Designing a nanobody against a DUF2185 domain-containing protein

The starting design is a nanobody (VHH) that lies against a DUF2185 domain-containing protein from Burkholderiaceae, using CDR2, CDR3 and part of its framework. All structures and binding outcomes here come from computational prediction, not measurement. Residues are numbered sequentially along each chain, not by an antibody scheme.

Target sequence: MRGWSFKDPMNTAVIANRKIIFEHAWISYVSHDSDDGAWQFHSNQPEPIAESDAVVVSLKKIVDLDSTVLYLSDLPMGWHAWRDFPDAPWQKAEMR

Starting design: EVQLVESGGGLVQAGGSLRLSCVASGIDLDDHGMAWYRQPPGNERDWVATILADYISYADSVKGRFTVSRDNAKNTLYLQMNSLEPEDTATYYCWDSDNNIWGQGTLVTVSS

Structure prediction before any mutation:
């Protein structure tokens, strides 16, 4: 695993589902939003995200939890990525 | 080791103000994502505010009344609470997201 490959600084604020942060849920879905370039990280179930479900952490915290997100460092704005189980290769697509 | 110690809680009348402090040791606050949470009596712990580098955000219920800030020289996180309401009664905790470490909490009681 090489060093920091994101163009975003390590202390970039990102949004994660609380289950990832507090309940050890694995990351199954990532978006790089087109509007503001925000990164979002979600658990293995598609769920509506409410204020109570969102936790803001550093991008470094996410990479420390799961270094496979480094493979998404080149995911363009407006794109998202998903996978069916932990450590599966990421599937990527432009969001519609 | 990383420790977070909250202080500044107490009894205050509705409409009043308090400033909570969270003194950190074992980390440099300006490098970490920090947050305030609160747990009302008999309820779950609710998010209040987050500060991470230049990013600051608040829960809708406290927006405009509460201000989070930090003093890097003192390695201290603050929560200024104005226009307090009885519904703000809770134990307030600071949280270091990078280490997933909580303080012991400080009780705020807002009387009507």
């Amino acid at each position: 695993m090489r060093g920091w490959s994101f163009k975003d600084p390590m202390n970039t604020a990102v949004i994660a589902n609380r289950k990832i942060i507090f309940e050890h849920a694995w990351i199954s879905y990532v978006s790089h939003d087109s509007d503001d370039g925000a990164w979002q990280f979600h658990s293995n179930q598609p769920e509506p995200i409410a204020e109570s479900d969102a936790v803001v952490v550093s991008l470094k915290k996410i990479v420390d939890l799961d270094s496979t997100v480094l493979y998404l460092s080149d995911l363009p704005m407006g794109w998202h990525a998903w996978r069916d189980f932990p450590d599966a290769p990421w599937q990527k697509a432009e969001m519609r | 080791e990383v420790q977070l110690v909250e202080s500044g809680g107490g009894l205050v009348q509705a409409g009043g103000s308090l400033r909570l402090s969270c003194v950190a040791s074992g980390i440099d606050l300006d490098d970490h994502g920090m947050a305030w949470y609160r747990q009302p009596p008999g309820n779950e712990r609710d998010w209040v505010a987050t500060i991470l580098a230049d990013y600051i955000s608040y829960a809708d219920s406290v927006k405009g009344r509460f201000t989070v800030s930090r003093d890097n020289a003192k390695n201290t996180l603050y929560l200024q609470m104005n226009s307090l309401e009885p519904e703000d009664t809770a134990t307030y905790y600071c949280w270091d997201s990078d280490n997933n470490i909580w303080g012991q909490g400080t009780l705020v009681t807002v009387s009507s």

In CDR2, Thr50 rests on target Val56, Leu52 on target Ala13, Val57 and Ser58, and Tyr55 on target Ala13 and Val56, all strand residues. In CDR3, Trp95 covers target Ile21, Phe22 and Val55, while Ser97 and Asp98 form backbone hydrogen bonds with target Lys61. Framework Trp102 meets target Phe22, and Trp47 meets target Glu51. Binder Asp60 makes a backbone hydrogen bond to that glutamate, bringing like charges close together.

Each trial modifies the current lead, initially the starting design. All substitutions are in the binder.

Trial 1 is Ser97Tyr, replacing a serine with a backbone hydrogen bond to target Lys61. The binder bearing it is predicted to engage the target far less tightly than the current lead does. No reliable binding geometry emerges. A backbone bond needs no particular side chain, so the likely problem is too little room for the ring.

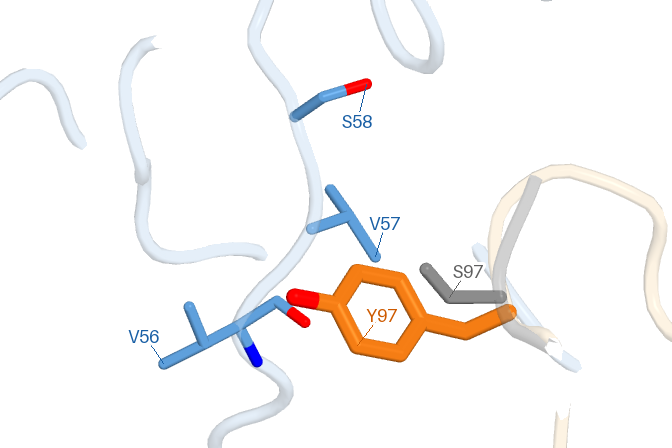
Ser97Tyr overlaid on the earlier pose near target Val56, Val57 and Ser58, with the old side chain gray, the new one orange and target residues blue. Throughout, dashed lines are the polar contacts of just the one model drawn; the text goes by what most predictions agree on, which may be fewer bonds.

Trial 2 is Thr50Ala + Tyr55His + Tyr58Glu + Asn100Lys. Thr50 and Tyr55 share target Val56, Tyr58 grazes target Glu51, and Asn100 brushes target Ile21, Phe22 and Lys61. Where these substitutions are made, predicted affinity drops steeply, and the binder's placement becomes uncertain. Reduced cover over Val56 may contribute, as may putting an acid near Glu51 and a base near Lys61.

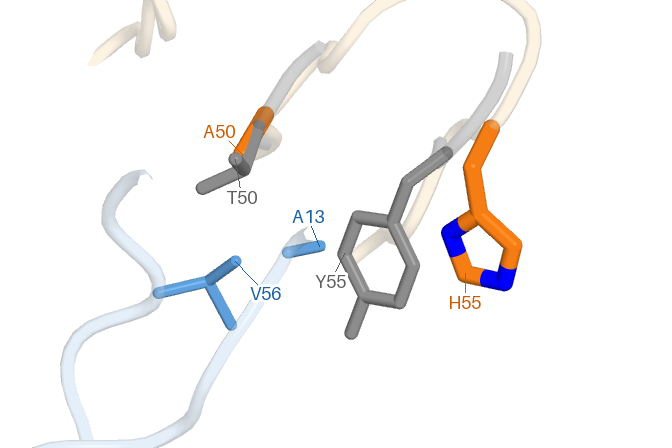
Tyr55His and Thr50Ala overlaid on the earlier pose, with target Ala13 and Val56.

Trial 3 is Thr50Phe, at the threonine resting on target Val56. Computed affinity is greatly decreased relative to the current lead, with no dependable pose. Phenylalanine generally pairs well with valine, but this space probably cannot hold something so much larger than threonine.

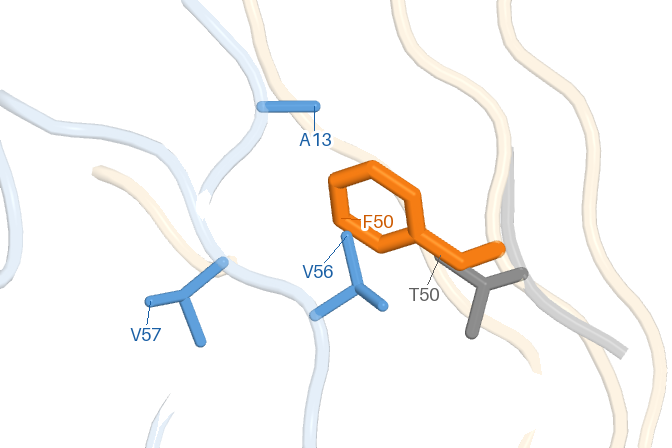
Thr50Phe with target Ala13, Val56 and Val57.

Trial 4 is Thr50Tyr + Tyr58Asn + Asp98Tyr + Asn100Ile. The old residues respectively rest on target Val56, graze Glu51, bond to Lys61 through the backbone, and brush Ile21, Phe22 and Lys61. This binder is a much weaker predicted hit than the current lead and finds no settled position. A ring at 50 may again cause crowding, though the other substitutions could also be responsible.

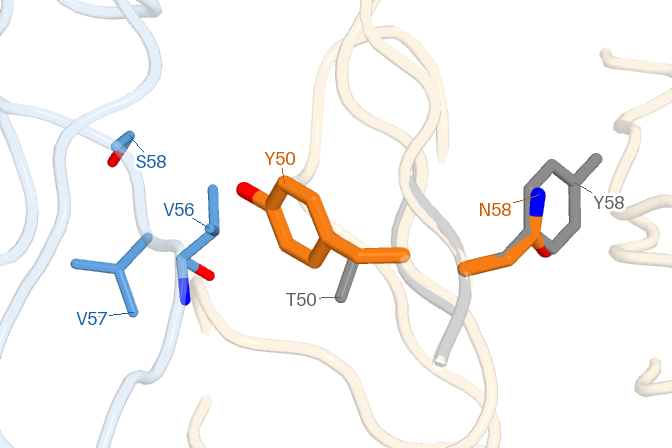
Thr50Tyr and Tyr58Asn overlaid on the earlier pose, with target Val56, Val57 and Ser58.

Trial 5 is Tyr58Gln + Ala59Thr + Ser97Arg + Asp98Asn. The first pair lightly touch target Glu51, and the second pair make backbone bonds to target Lys61. The variant is expected to hold the target far more loosely than the current lead, and its contacts cannot be assigned. Adding a long, positive side chain while removing an acid plausibly suits the neighborhood of a lysine poorly.

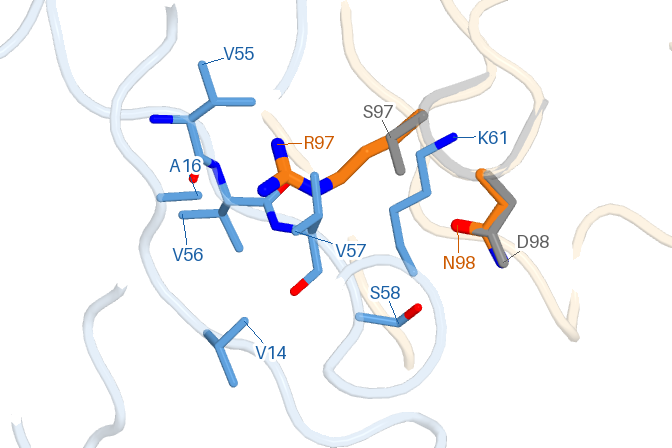
Ser97Arg and Asp98Asn overlaid on the earlier pose, with target Val55 through Ser58 and Lys61.

Trial 6 is Leu52Arg + Ala53Met + Tyr55Ile + Ser97Glu. Leu52 and Tyr55 cover the target strands around Ala13, Ala53 grazes target Asn11, and Ser97 bonds to target Lys61. Modelled affinity falls sharply, and the docking is unresolved. Burying charges against a largely nonpolar surface may cost more than a glutamate could gain from the nearby lysine.

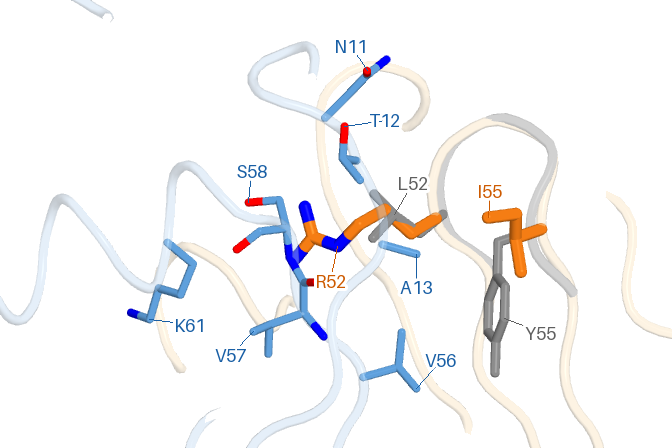
Leu52Arg and Tyr55Ile overlaid on the earlier pose, with target Asn11 through Ala13, Val56 through Ser58 and Lys61.

Trial 7 is Thr50Ser + Ala53Gly + Ala59Val + Ser97Asn, at residues touching target Val56, Asn11, Glu51 and Lys61, respectively. Predicted affinity is far below the current lead's, without a trustworthy pose. Each substitution is modest, but serine lacks a methyl group that may help cover Val56, and asparagine adds bulk at 97.

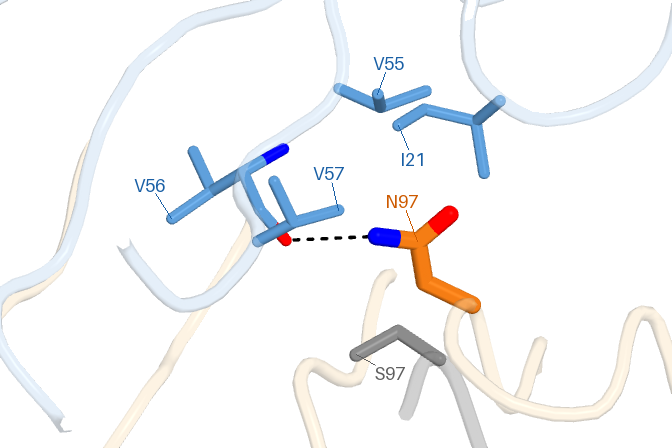
Ser97Asn with target Ile21, Val55, Val56 and Val57.

Trial 8 is Leu52Asn + Ala59Asn + Ser97Gln + Asn100Leu. Leu52 sits on target Ala13, Val57 and Ser58, Ala59 grazes target Glu51, and Ser97 and Asn100 adjoin target Lys61. The result is a far weaker computed hit than the current lead, with no clear binding mode. Asparagine is near leucine in size but polar, so poorer packing at 52 is one possible cause.

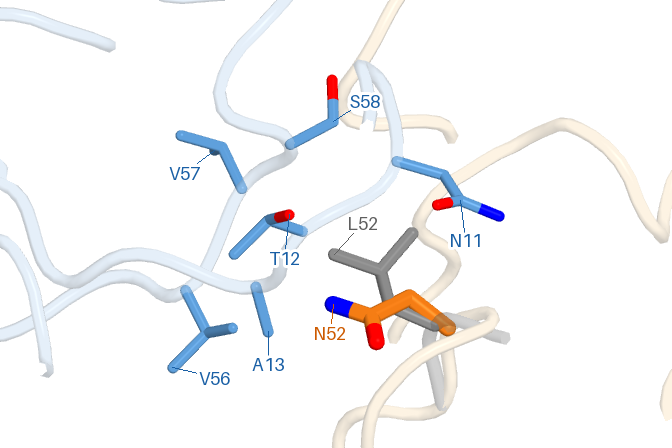
Leu52Asn overlaid on the earlier pose, with target Asn11 through Ala13 and Val56 through Ser58.

Trial 9 is Leu52Glu + Tyr55Phe + Ala59Arg + Asn99Gly. Leu52 and Tyr55 flank target Ala13, Ala59 just reaches target Glu51, and Asn99 has no lasting contact. This binder is predicted to engage much less tightly than the current lead, and its orientation is uncertain. A carboxylate in leucine's nonpolar seat is a likelier liability than the lost tyrosine hydroxyl, although neither is tested alone.

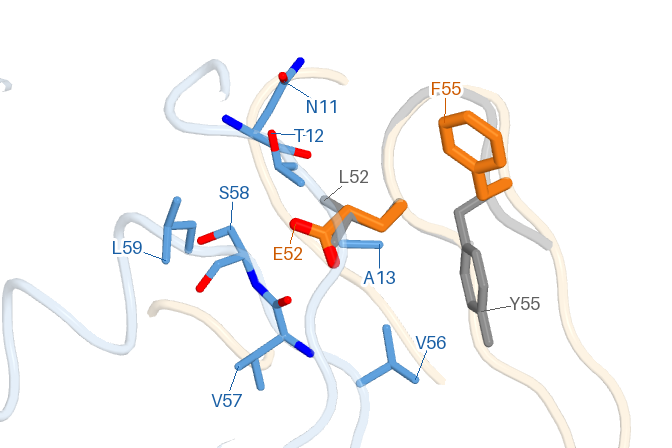
Leu52Glu and Tyr55Phe overlaid on the earlier pose, with target Asn11 through Ala13 and Val56 through Leu59.

Trial 10 is Ala53Phe + Tyr55Gly + Ser97Ala + Asn100Asp. Ala53 grazes target Asn11, Tyr55 covers target Ala13 and Val56, and the other two border target Lys61. Expected affinity drops heavily, and no convincing complex forms. Removing the entire tyrosine side chain could uncover the strand surface, so this says little about alanine at 97.

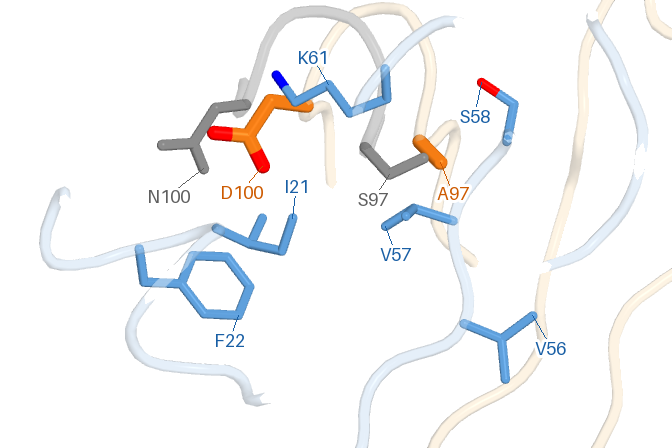
Ser97Ala and Asn100Asp with target Ile21, Phe22, Val56 through Ser58 and Lys61.

Trial 11 is Leu52Ile + Tyr55Trp + Ala59Lys + Asn100Trp. It replaces the pair on target Ala13 and residues lightly touching target Glu51 and Lys61. Modelled affinity is much decreased relative to the current lead, and the pose is unreliable. Positions 52 and 55 stay hydrophobic, so shape may matter too, unless the larger residues at 59 and 100 are to blame.

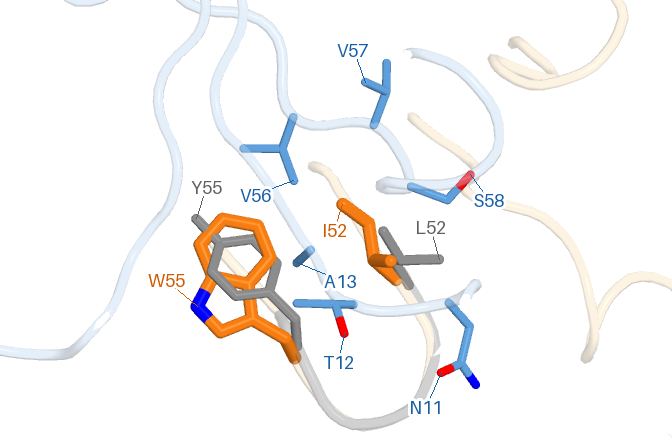
Leu52Ile and Tyr55Trp overlaid on the earlier pose, with target Asn11 through Ala13 and Val56 through Ser58.

Trial 12 is Met34Leu, at a CDR1 residue with no persistent target contact. This binder is a stronger predicted hit and becomes the current lead. Leu34 also stays clear of the target, but binder Asp31 gains a hydrogen bond to Asn11, in a target loop. Position 34 usually faces a nanobody's core, so leucine may act indirectly by repositioning CDR1.

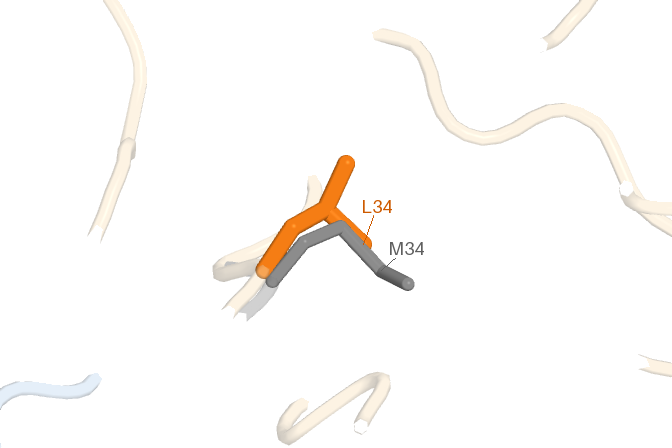
Met34Leu, with no target residue close enough to be drawn.

Trial 13 is His32Asp + Leu34Met + Ala53Gly + Ser97Gly. His32 and Leu34 make no regular contact, and Ala53 grazes target Asn11. In this lead, Ser97 rests on target Val57 as well as bonding to Lys61. The variant is predicted to engage far less tightly than the current lead. Positions 32, 34 and 53 are all out of contact, and Gly97 only brushes target Ile21 and Val57. Binder Asp98 gains packing on target Lys61, a backbone bond to it and a bond to the target Ser58 backbone. However, the bond from binder Asp31 to target Asn11 disappears. That fits the return of methionine at 34, but need not explain the whole decline.

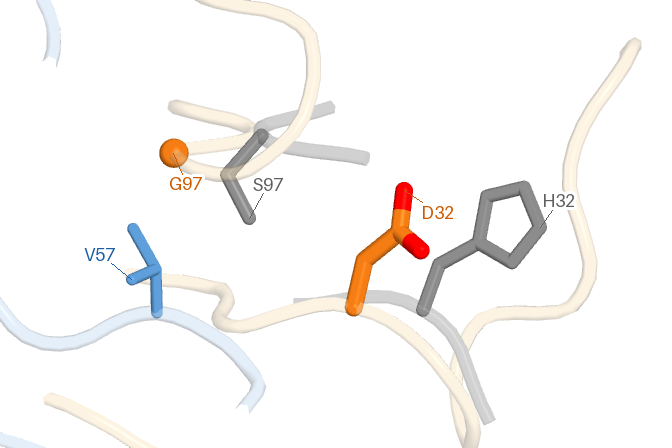
Ser97Gly and His32Asp with target Val57.

Trial 14 is Asp30Tyr, at another CDR1 residue without a stable target contact. Predicted affinity climbs, and this variant becomes the current lead. Tyr30 only skims target Asn11. The ring might shelter the neighboring hydrogen bond, but so light a contact does not clearly explain the gain.

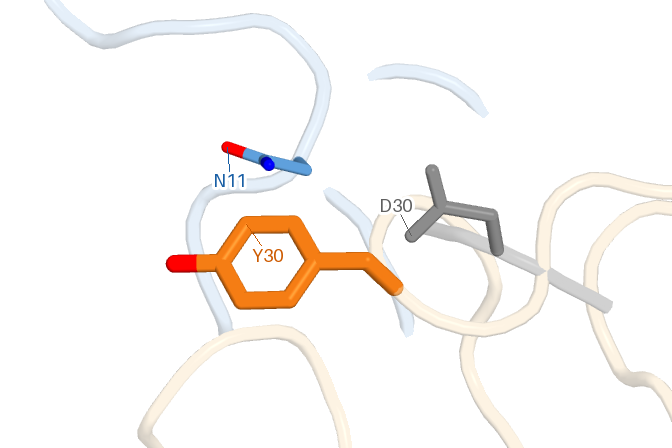
Asp30Tyr with target Asn11.

Trial 15 is His32Asp + Ser57Gly + Ser97Gly + Asn100Ser. Binder His32 and Ser57 stay off the target, Ser97 touches target Val57 and bonds to Lys61, and Asn100 grazes that lysine. Computed affinity is increased relative to the current lead, and all four substitutions carry forward. Positions 32 and 57 remain out of contact. Gly97 keeps the backbone bond, Ser100 adds a hydrogen bond to target Lys61, and binder Trp95 now reaches target Val57. Removing the side chain at 97 may let the tryptophan settle closer. Yet His32Asp and Ser97Gly also occur in trial 13, so any benefit from them appears to depend on context.

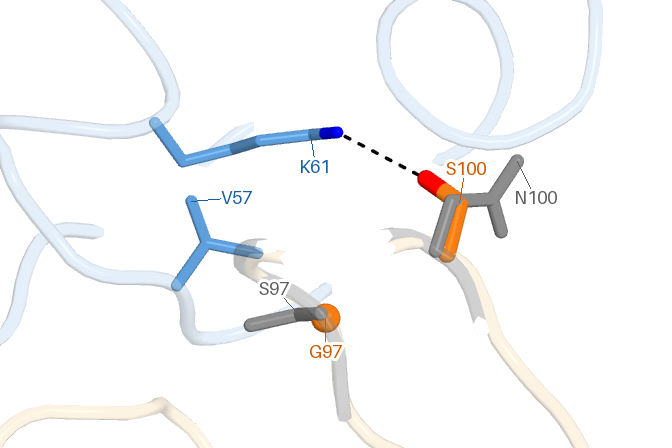
Ser97Gly and Asn100Ser with target Val57 and Lys61.

Trial 16 is Ser100Ala, at the serine hydrogen bonded to target Lys61. This binder is a comparable predicted hit to the current lead, which stays in place. Ala100 merely brushes the lysine. The lost bond therefore seems to add little, perhaps because water competes for it, and is unlikely to account for the previous gain.

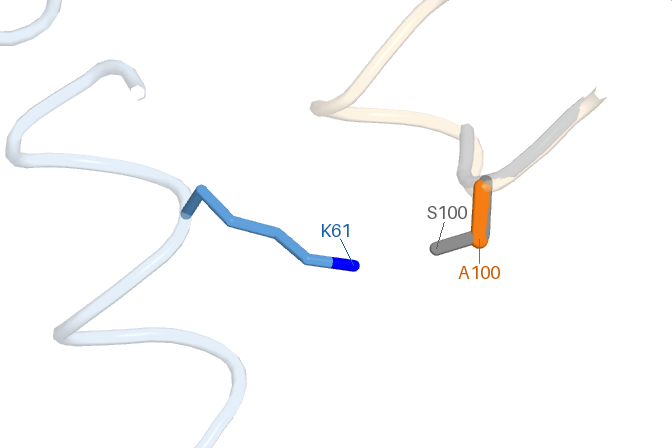
Ser100Ala with target Lys61.

Trial 17 is Asp31Glu + Leu52Phe + Ala53Pro + Gly97Leu. Asp31 bonds to and rests against target Asn11, which Ala53 grazes. Leu52 spans target Asn11, Ala13, Val57 and Ser58, and Gly97 bonds to target Lys61. The variant is expected to engage far less tightly than the current lead, and no credible pose is found. Every substitution adds bulk and proline also restricts the backbone, so a close fit is probably disrupted in several places.

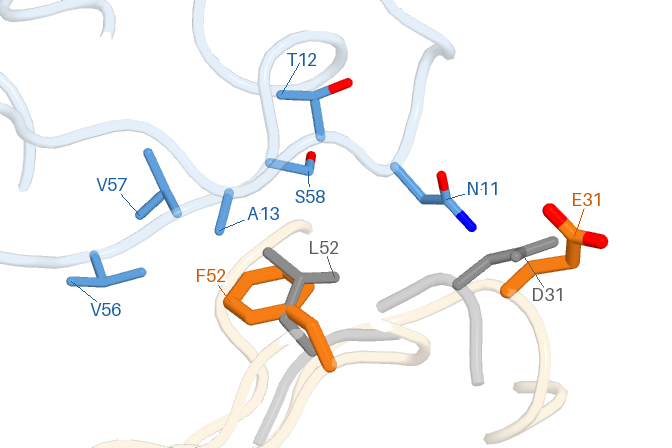
Leu52Phe and Asp31Glu overlaid on the earlier pose, with target Asn11 through Ala13 and Val56 through Ser58.

The best design overall comes from trial 15 and carries Asp30Tyr + His32Asp + Met34Leu + Ser57Gly + Ser97Gly + Asn100Ser. Its interface is confidently modelled, and it is predicted to bind far better than the starting design.

Final design: EVQLVESGGGLVQAGGSLRLSCVASGIDLYDDGLAWYRQPPGNERDWVATILADYIGYADSVKGRFTVSRDNAKNTLYLQMNSLEPEDTATYYCWDGDNSIWGQGTLVTVSS

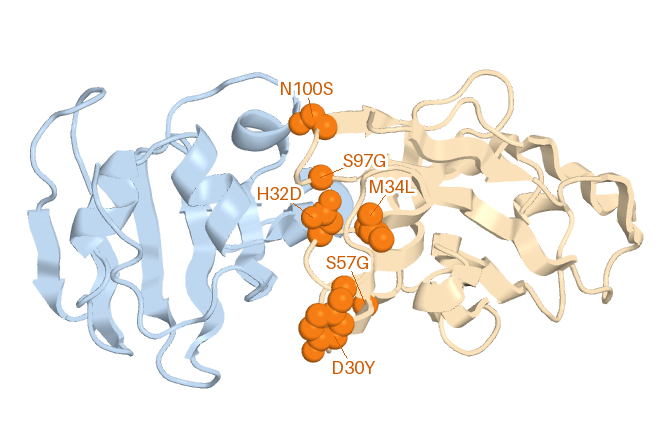
The whole final complex, with the target pale blue, the binder pale orange and side chains that differ from the start as orange spheres.

Against this target, the predictions favor a closely fitted nonpolar center bordered by hydrogen bonds. Binder Trp95, Trp102 and Tyr37 supply aromatic cover for the helical target Phe22, with Trp95 also reaching Ile21, Val55 and Val57. The strands around target Ala13 and Val56 are best served by compact Thr50, aliphatic Leu52 and aromatic Tyr55. Every variant altering these three fares much worse, though only Thr50Phe is tested alone.

At the edges, the favored design pairs binder Asp31 with target Asn11, binder Asp98 with target Ser58, and the binder Gly97 backbone with target Lys61. It also keeps Trp47 and Asp60 against target Glu51. Serine and alanine serve about equally at binder position 100, while Leu34 and Tyr30 each improve predicted binding with little or no direct contact. The predictions argue against a ring at 50 and anything larger than serine at 97, and, less directly, against polar or charged residues at 52 and changing several central packing residues at once.